The target is a PIN-domain protein from Streptomycetaceae, annotated as a likely nucleic acid-binding protein. The site combines a helical surface of leucines and charged residues with adjacent strands and loops, one of which offers its backbone for hydrogen bonding.

Target sequence: MTNTVVLDTGALTAFLVGSDGQAEQIRTEAASNRLAVPFGADLQVSGLLHTLVQQPGLLPEAEAIRALELLRVMQLDRHDTMPLTARTWSLRKFLSPYDAACAALAELLDAELLTTSPAFAAASLSCPIRDLRHPAGDRSLNVKRS

Starting antibody Fv: VH: QVQLQESGPGLVKPSETLSLTCTVSGFSVSDHAVHWVRQAPGKGLEWLGVIRLYGITDYNTPFTSRLTISVDTSKNQFSLKLSSVTAADTAVYYCARRFNGALDHWGQGTLVTVSS VL: EIVLTQSPDFQSVTPKEKVTITCRASQSVKRLLHWYQQKPDQSPKLLIKHVSTLESGIPSRFSGSGSGTDFTLTINSLEAEDAATYYCQQHYSTRTTFGQGTKLEIK

Computed backbone of the complex, before any changes:
């Protein structure tokens, strides 16, 4: 049986457009696991890609278009957020609504949460958290999320 | 101030049901997974099962027909019932909270002896 | 079921020595492996989570390493209070398992 991992927006975006050790580590996880996200991941990634394209030298628009095409066709289990609403609400003081949905989904699936955000560590989650901001000491792109 | 405390009868007769309660404080039973682990005298740790968020349970294979783990959110308590006990079920029983994938807090344990 | 096999089962050790305990998994558990210490008549205590991260309050003489199937707990300068039984645990599978334990006694 293949284990499942949940990706937050930063980890999924790095999977799609990253060119460094952080992205390679995330892609290695994808090859050995099923990938899961809450519904709404596509909009979250689109929003982050828009931000990256607008900042000089961060992401060429052609790469963002390619990333959206990959996102459309990749093997990614997308989960309804309605069963998660009570838990996401309980996390509201620590996590944005979408980040809370990612955390709640990981707890529901008994899955590891892969993230590029330090916010999850403060949120008292029962699931394992893997913070990929510094894989093998590499400090790759940190992109503000909204 | 996370604390877990097991309680229940110390002596149970063979073929009867072992019932234990884990009373917790410092966290909500709605927010965390709790595991039950036992240890026969002089032996290692044996995982019994878990109750996770949303009431989802999973049991170790040898116990699937005899074990029930439940939660009472109004009392902030977890419960374990193990039916049809034998002398082999004599052990110290622990409840433990899961945090970030590891069992970070354990109760003090309660010894249950199965004897006629 | 993922079986964890520890080595050795028992070791008599001298204070100040370096002690190494191994845990081998029957299949990859990636980095979802944890170590516990249990002193006589006490509950287990979490020492190390996720292979190498020390729990708060654990002395720096304890360290962990490994990934995949082979893991090591190291005590770099053994203290008398470290006499205990040590367990590894995996949470890669939804059905967690423990190693059989390694008992350390002081000579």
């Amino acid at each position: 049986m293949t284990n499942t991992v949940v990706l937050d927006t930063g980890a999924l975006t790095a999977f799609l457009v990253g060119s460094d050790g952080q992205a390679e580590q995330i892609r290695t996880e994808a090859a050995s696991n099923r990938l899961a996200v809450p519904f709404g991941a596509d909009l979250q990634v689109s929003g982050l890609l828009h931000t990256l394209v607008q900042q000089p030298g961060l992401l060429p628009e052609a790469e963002a278009i390619r990333a959206l095409e990959l996102l459309r066709v990749m093997q990614l289990d997308r989960h309804d957020t309605m069963p998660l609403t009570a838990r996401t609400w309980s996390l509201r003081k620590f996590l944005s609504p979408y980040d809370a949905a990612c955390a709640a989904l990981a707890e529901l699936l008994d899955a590891e949460l892969l993230t590029t955000s330090p916010a999850f560590a403060a949120a008292s989650l029962s699931c394992p958290i893997r913070d990929l901001r510094h894989p093998a000491g590499d400090r790759s792109l940190n992109v503000k999320r909204s | 101030q996370v604390q877990l405390q097991e309680s229940g009868p110390g002596l149970v007769k063979p073929s009867e049901t072992l019932s234990l309660t884990c009373t917790v404080s410092g966290f909500s039973v709605s927010d965390h997974a709790v595991h039950w682990v036992r240890q026969a005298p002089g032996k290692g740790l044996e995982w019994l099962g878990v109750i996770r968020l949303y009431g989802i349970t999973d049991y170790n294979t040898p116990f699937t027909s005899r074990l029930t783990i439940s939660v009472d959110t109004s009392k902030n308590q977890f419960s374990l019932k193990l039916s049809s006990v034998t002398a082999a079920d004599t052990a110290v029983y622990y409840c433990a909270r899961r945090f970030n994938g590891a069992l970070d807090h354990w109760g003090q344990g309660t010894l249950v002896t199965v004897s006629s | 079921e993922i079986v964890l096999t520890q080595s050795p089962d028992f070791q008599s050790v001298t204070p100040k020595e370096k002690v190494t305990i191994t845990c081998r998994a029957s299949q990859s558990v990636k980095r979802l492996l944890h170590w516990y210490q249990q002193k006589p008549d006490q509950s287990p205590k979490l020492l190390i989570k996720h292979v190498s991260t020390l729990e708060s309050g654990i002395p720096s003489r304890f360290s962990g390493s490994g990934s995949g199937t082979d893991f090591t707990l190291t005590i770099n300068s053994l203290e008398a209070e470290d006499a205990a039984t040590y367990y590894c645990q995996q949470h890669y599978s939804t059905r967690t398992t423990f190693g059989q334990g390694t008992k350390l006694e002081i000579k």

All structures and binding outcomes here come from computation rather than experiment. Numbering runs sequentially along each chain, not by an antibody scheme.

In the starting design, which is the first lead, heavy CDR-H3 lies along target residues 124 to 129. CDR-H2 meets target E107, L108 and D110, and heavy D31 forms a salt bridge with target R87. The light chain rests against target P128 and E112.

The first variant changes Y to S at position 54 of the heavy chain. Predicted binding is far weaker. The tyrosine lies against target L108, and with serine the antibody cannot be placed reliably on the target. A small polar side chain probably leaves this hydrophobic surface uncovered.

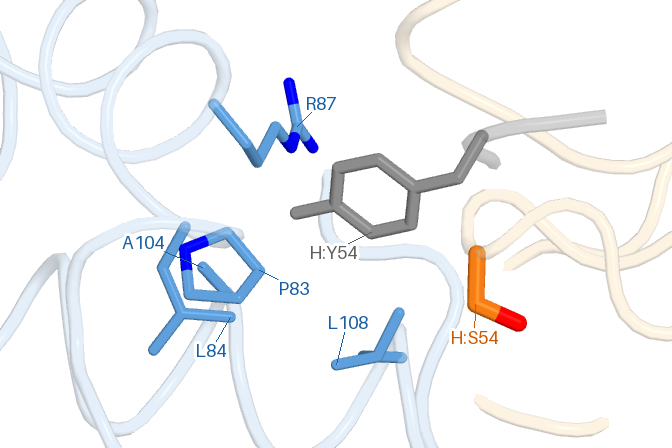
Heavy Y to S at position 54 near target L84, R87 and L108, with the old side chain gray, the new one orange and target residues blue. In every panel, a dashed line is a polar contact in that particular model; only those that persist from model to model count as bonds in the text.

Changing Y to F at the same heavy position is predicted to be beneficial. Where tyrosine touches target L108, phenylalanine also reaches L84, R87 and E107, although heavy L53 loses contact with E107. Removing the hydroxyl may let the ring settle more fully against the helices. This variant becomes the current lead.

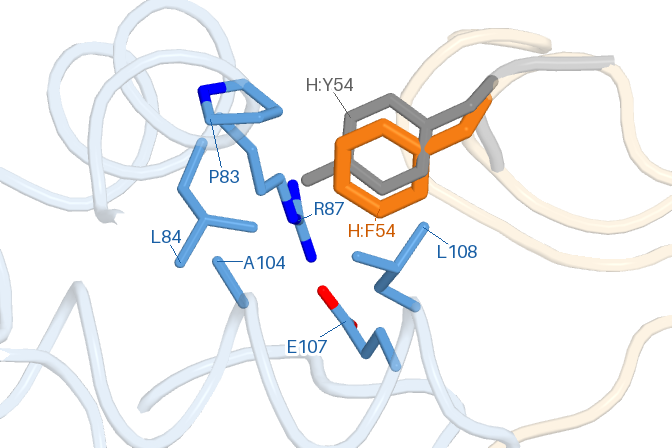
Heavy Y to F at position 54, with target L84, R87, E107 and L108.

In heavy CDR-H3, N to W at position 100 is predicted to be strongly deleterious. The asparagine residue pairs its backbone with that of target L125, and both touches target I129 and hydrogen-bonds to its backbone. Tryptophan yields no dependable complex, plausibly because its bulk disrupts this close polar fit.

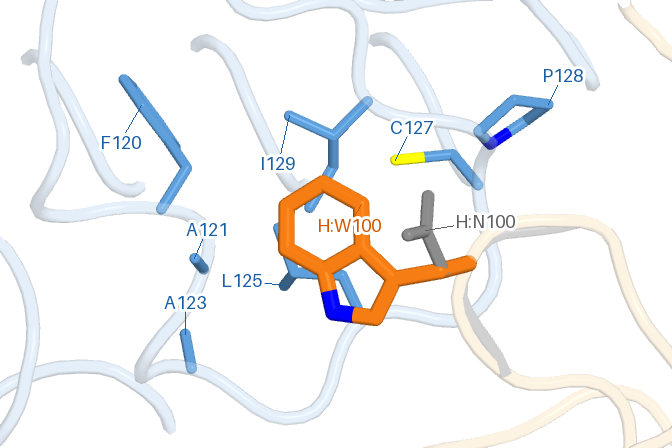
Heavy N to W at position 100, overlaid on the earlier pose near target L125 and I129.

Next door, F to R at position 99 of the heavy chain makes predicted binding stronger. Arginine preserves the phenylalanine's contact with target S124 and adds a hydrogen bond to the backbone of target A121. A long hydrogen-bond donor seems to suit this polar edge better than a ring. The current lead now carries heavy F54 and R99.

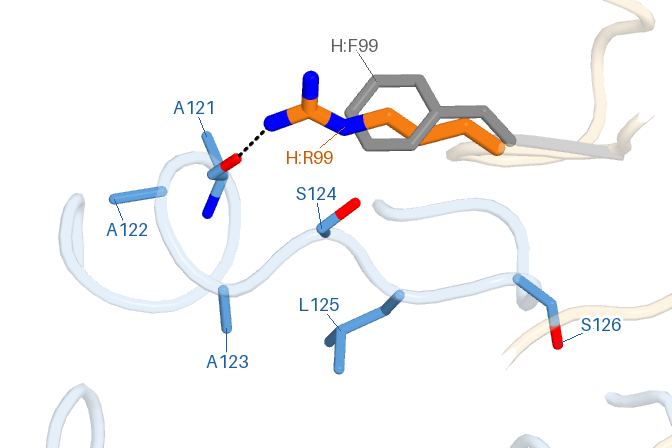
Heavy F to R at position 99, with target A121 and S124.

One variant combines heavy A to Y at position 33, F to L at position 54 and R to I at position 97 with light S to G at position 93. Predicted binding is far weaker. In the lead, heavy F54 covers target R87, E107 and L108, while the other three residues only graze the target. No reliable structure emerges. Losing the ring or crowding target S126 with tyrosine could be responsible, but the effects cannot be separated.

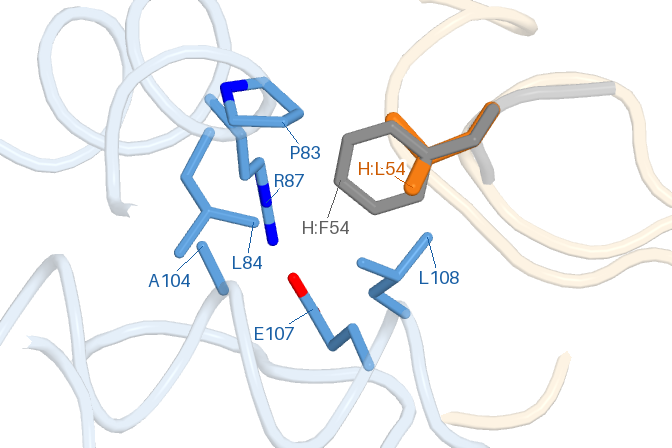
Heavy F to L at position 54, overlaid on the earlier pose near target R87, E107 and L108.

In light CDR-L1, L to F at position 32 is predicted to be neutral. Both side chains sit against target E112 and P128, and the ring also reaches target M1. Light R31 gains a salt bridge with target E112, but light H91 loses target D110 and P128, and heavy N100 stops packing against target I129. These changes appear to cancel, and the lead stands.

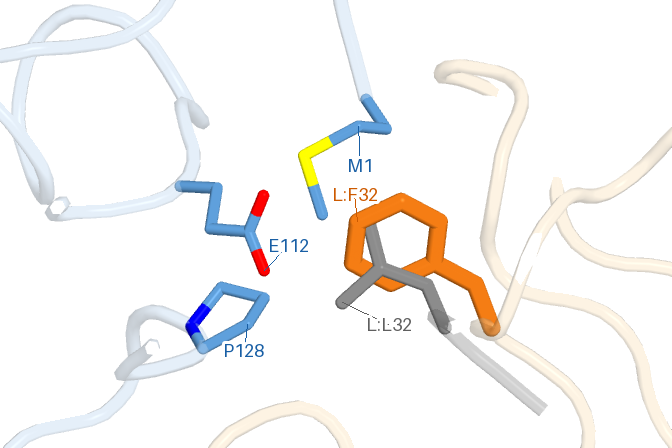
Light L to F at position 32, with target M1, E112 and P128.

Mutating I to T at position 56 of the heavy chain leaves predicted binding about the same. Isoleucine only brushes target L108, and threonine makes no lasting contact. Some bonds shift elsewhere, with heavy R52 trading hydrogen bonds to the target backbone for a salt bridge with target D110. The position looks peripheral, and the mutation is not kept.

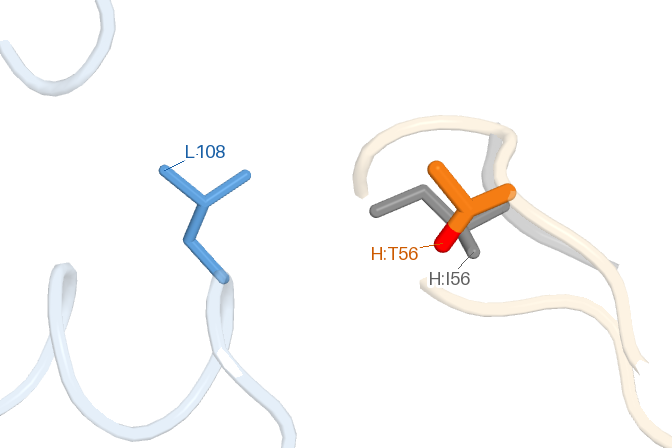
Heavy I to T at position 56, beside target L108.

Heavy D to N at position 31 and N to Q at position 100 come together with light K to Y at position 30 and L to Y at position 32. The set is predicted to be strongly deleterious, and its binding mode is unresolved. It removes the charge that pairs with target R87, lengthens the side chain beside target I129, and alters light-chain contacts with target S32, E112 and P128. Any of these could contribute.

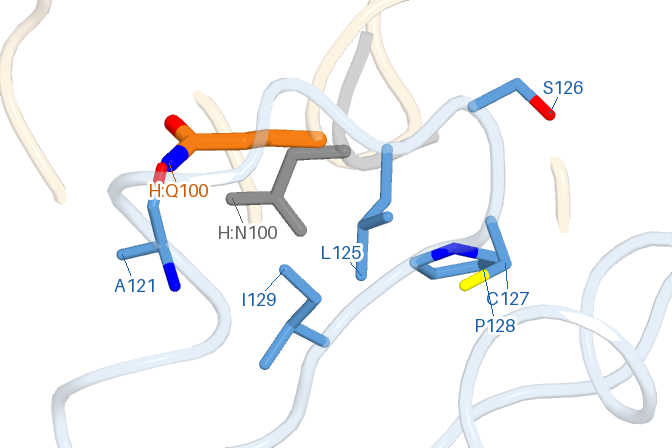
Heavy N to Q at position 100, overlaid on the earlier pose near target L125 and I129.

With R to Y at position 52 in heavy CDR-H2, predicted binding is much weaker. Arginine hydrogen-bonds to the backbone of target E107 and L108 and lies against D110. Tyrosine gives no trustworthy placement. Backbone carbonyls beside an acidic residue probably favor a positive group with several donors, which tyrosine cannot supply.

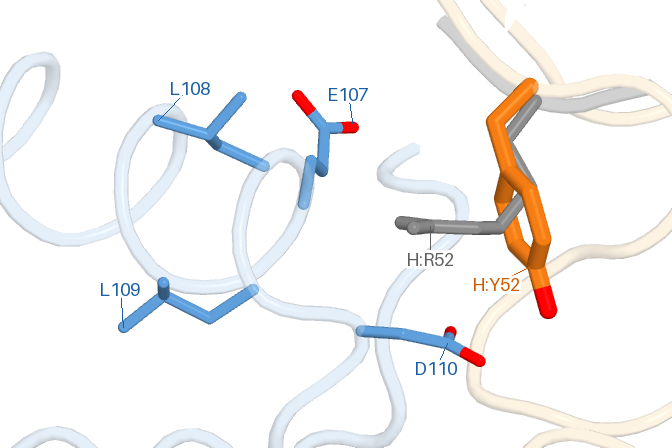
Heavy R to Y at position 52, overlaid on the earlier pose near target E107, L108 and D110.

Another variant joins heavy R to Q at position 98 with light L to F at position 32, H to R at position 91 and T to L at position 96. Together they are predicted to be beneficial. Heavy position 98 gives up its salt bridge with target D110, keeps its hydrogen bond to the backbone of target S126, and now bonds to that serine through its own backbone too. Light R91 takes over the salt bridge, replacing the histidine's hydrogen bond to D110 and its contact with target P128.

Light F32 covers the same residues as leucine did, and light position 96 stays out of contact. Elsewhere, heavy A33 gains a backbone hydrogen bond to target S126, and heavy D31 and L53 settle against target R87 and E107, respectively. Handing the salt bridge to the light chain may free CDR-H3 to fit the target loop, though no single mutation can be credited. All four enter the current lead.

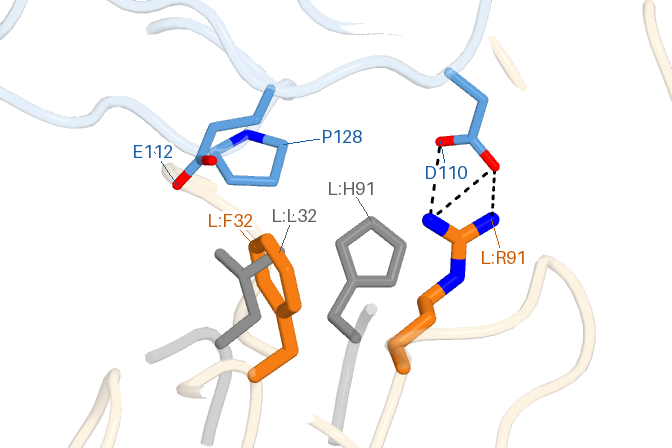
Light L to F at position 32 and H to R at position 91, with target D110, E112 and P128.

In light CDR-L2, H to F at position 50 is predicted to be neutral. Either ring rests on target P128, suggesting that a flat face is enough here. Among other shifts, light R91 gains contact with that proline while light F32 loses it. The lead keeps its histidine.

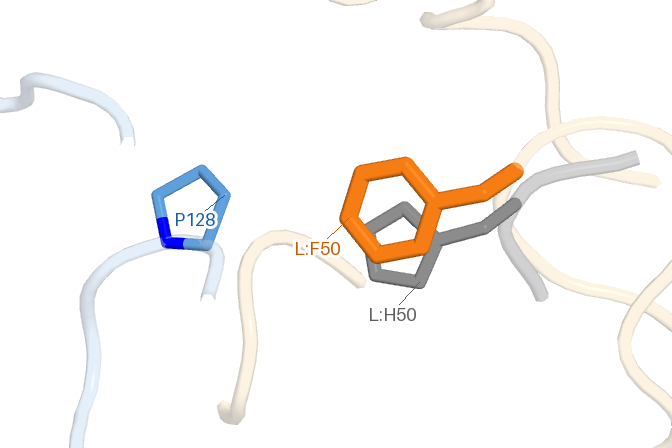
Light H to F at position 50, beside target P128.

The next variant has heavy R to N at position 52, N to L at position 100 and G to D at position 101, plus light S to Y at position 93. Predicted binding is far weaker, with no convincing complex. The original heavy residues bond to target D110 and to the backbone of target E107, L108, L125, S126 and I129, while light S93 touches target M1. Disturbing so much of the polar network is a likely cause, but individual contributions are unknown.

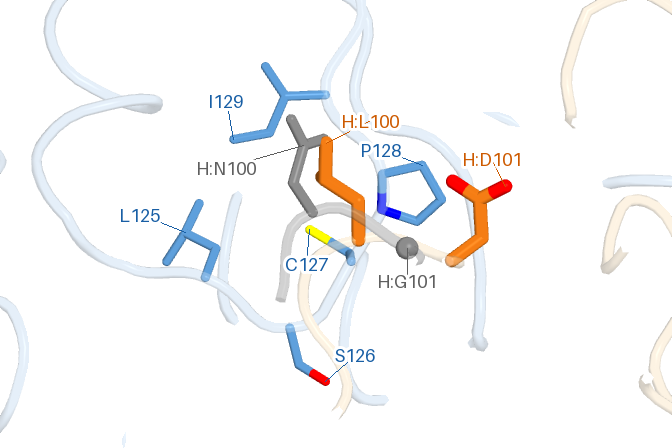
Heavy N to L at position 100 and G to D at position 101, overlaid on the earlier pose near target L125, S126 and I129.

On its own, G to Y at position 101 of the heavy chain is predicted to be strongly deleterious. Glycine pairs backbone to backbone with target S126, and the tyrosine variant finds no reliable fit. Such a close approach probably leaves little room for a large side chain.

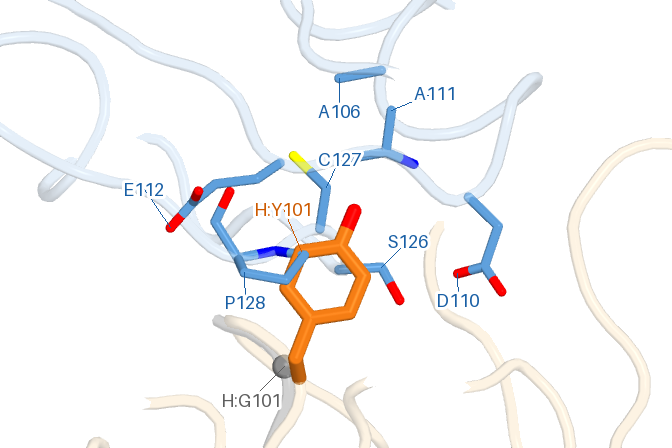
Heavy G to Y at position 101, overlaid on the earlier pose near target D110, S126 and P128.

Changing Q to N at position 98 of the heavy chain gives weaker predicted binding. Asparagine still bonds to the backbone of target S126, but the bond made by its own backbone disappears, as does the pairing of heavy N100 with that serine. Heavy D31 and R52 also lose some contact. The shorter side chain may pull the loop out of alignment.

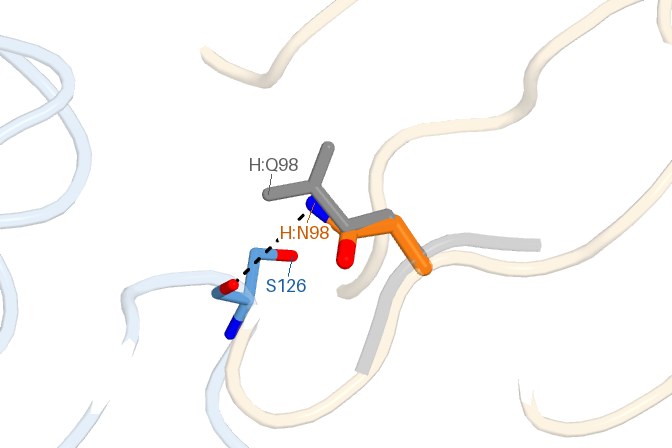
Heavy Q to N at position 98, beside target S126.

Heavy N to R at position 100 is combined with light K to S at position 30, F to M at position 32 and T to I at position 94. Predicted binding is much weaker, and the complex is too uncertain to interpret. In the lead, light K30 bonds to target S32, light F32 covers target E112 and P128, and light T94 is marginal. Replacing heavy N100 along the target backbone is a plausible cause, given the tryptophan result, but it is not isolated here.

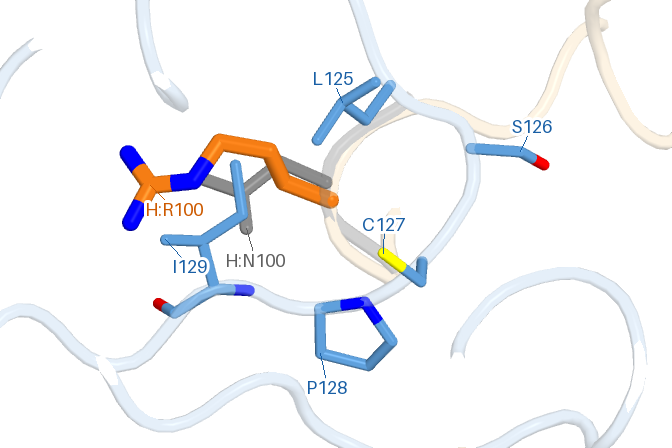
Heavy N to R at position 100, overlaid on the earlier pose near target L125, S126 and I129.

At the base of heavy CDR-H3, R to L at position 97 is predicted to be deleterious. Arginine hardly reaches target S124, and leucine has no stable contact. Yet heavy H32 loses its hydrogen bonds to S124, and heavy D31 no longer packs against target R87. The arginine may therefore act indirectly by supporting CDR-H1.

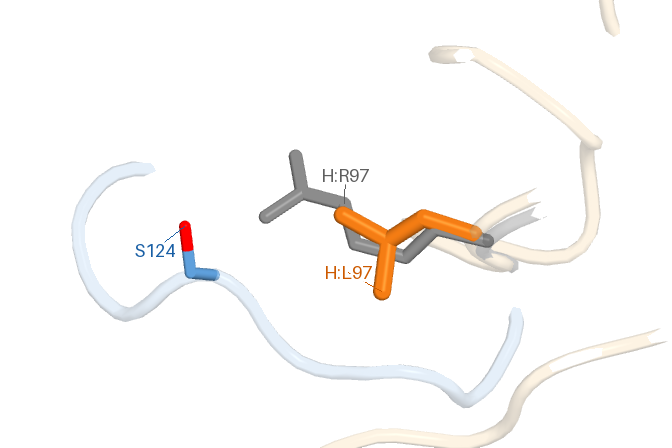
Heavy R to L at position 97, beside target S124.

The best design overall carries heavy F54, Q98 and R99 with light F32, R91 and L96. Its predicted binding is far stronger than that of the start, and its interface is modelled with confidence.

Final sequence: VH: QVQLQESGPGLVKPSETLSLTCTVSGFSVSDHAVHWVRQAPGKGLEWLGVIRLFGITDYNTPFTSRLTISVDTSKNQFSLKLSSVTAADTAVYYCARQRNGALDHWGQGTLVTVSS VL: EIVLTQSPDFQSVTPKEKVTITCRASQSVKRFLHWYQQKPDQSPKLLIKHVSTLESGIPSRFSGSGSGTDFTLTINSLEAEDAATYYCQQRYSTRLTFGQGTKLEIK

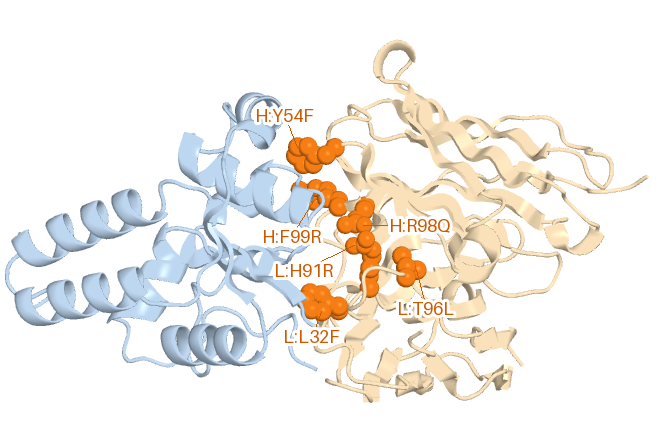
The whole final complex, with the target pale blue, the binder pale orange and side chains that differ from the start as orange spheres.

The predictions favor a binder that follows the backbone of target residues 121 to 129 closely. In the heavy chain, that means glutamine rather than asparagine at 98, a long donor such as arginine at 99, asparagine at 100 and glycine at 101, with R97 retained as apparent support for CDR-H1. On the helices, they favor phenylalanine at heavy 54 against target L84 and L108, and the best design keeps heavy D31 opposite target R87. Around target D110, it uses arginines at heavy 52 and light 91.

There is more freedom near target P128, where light 32 accepts leucine or phenylalanine and light 50 accepts histidine or phenylalanine. Heavy 56 also tolerates threonine. The predictions argue against a small polar residue at heavy 54, bulky rings at heavy 100 or 101, and exchanging the arginines at heavy 52 or 97 for aromatic or hydrophobic side chains.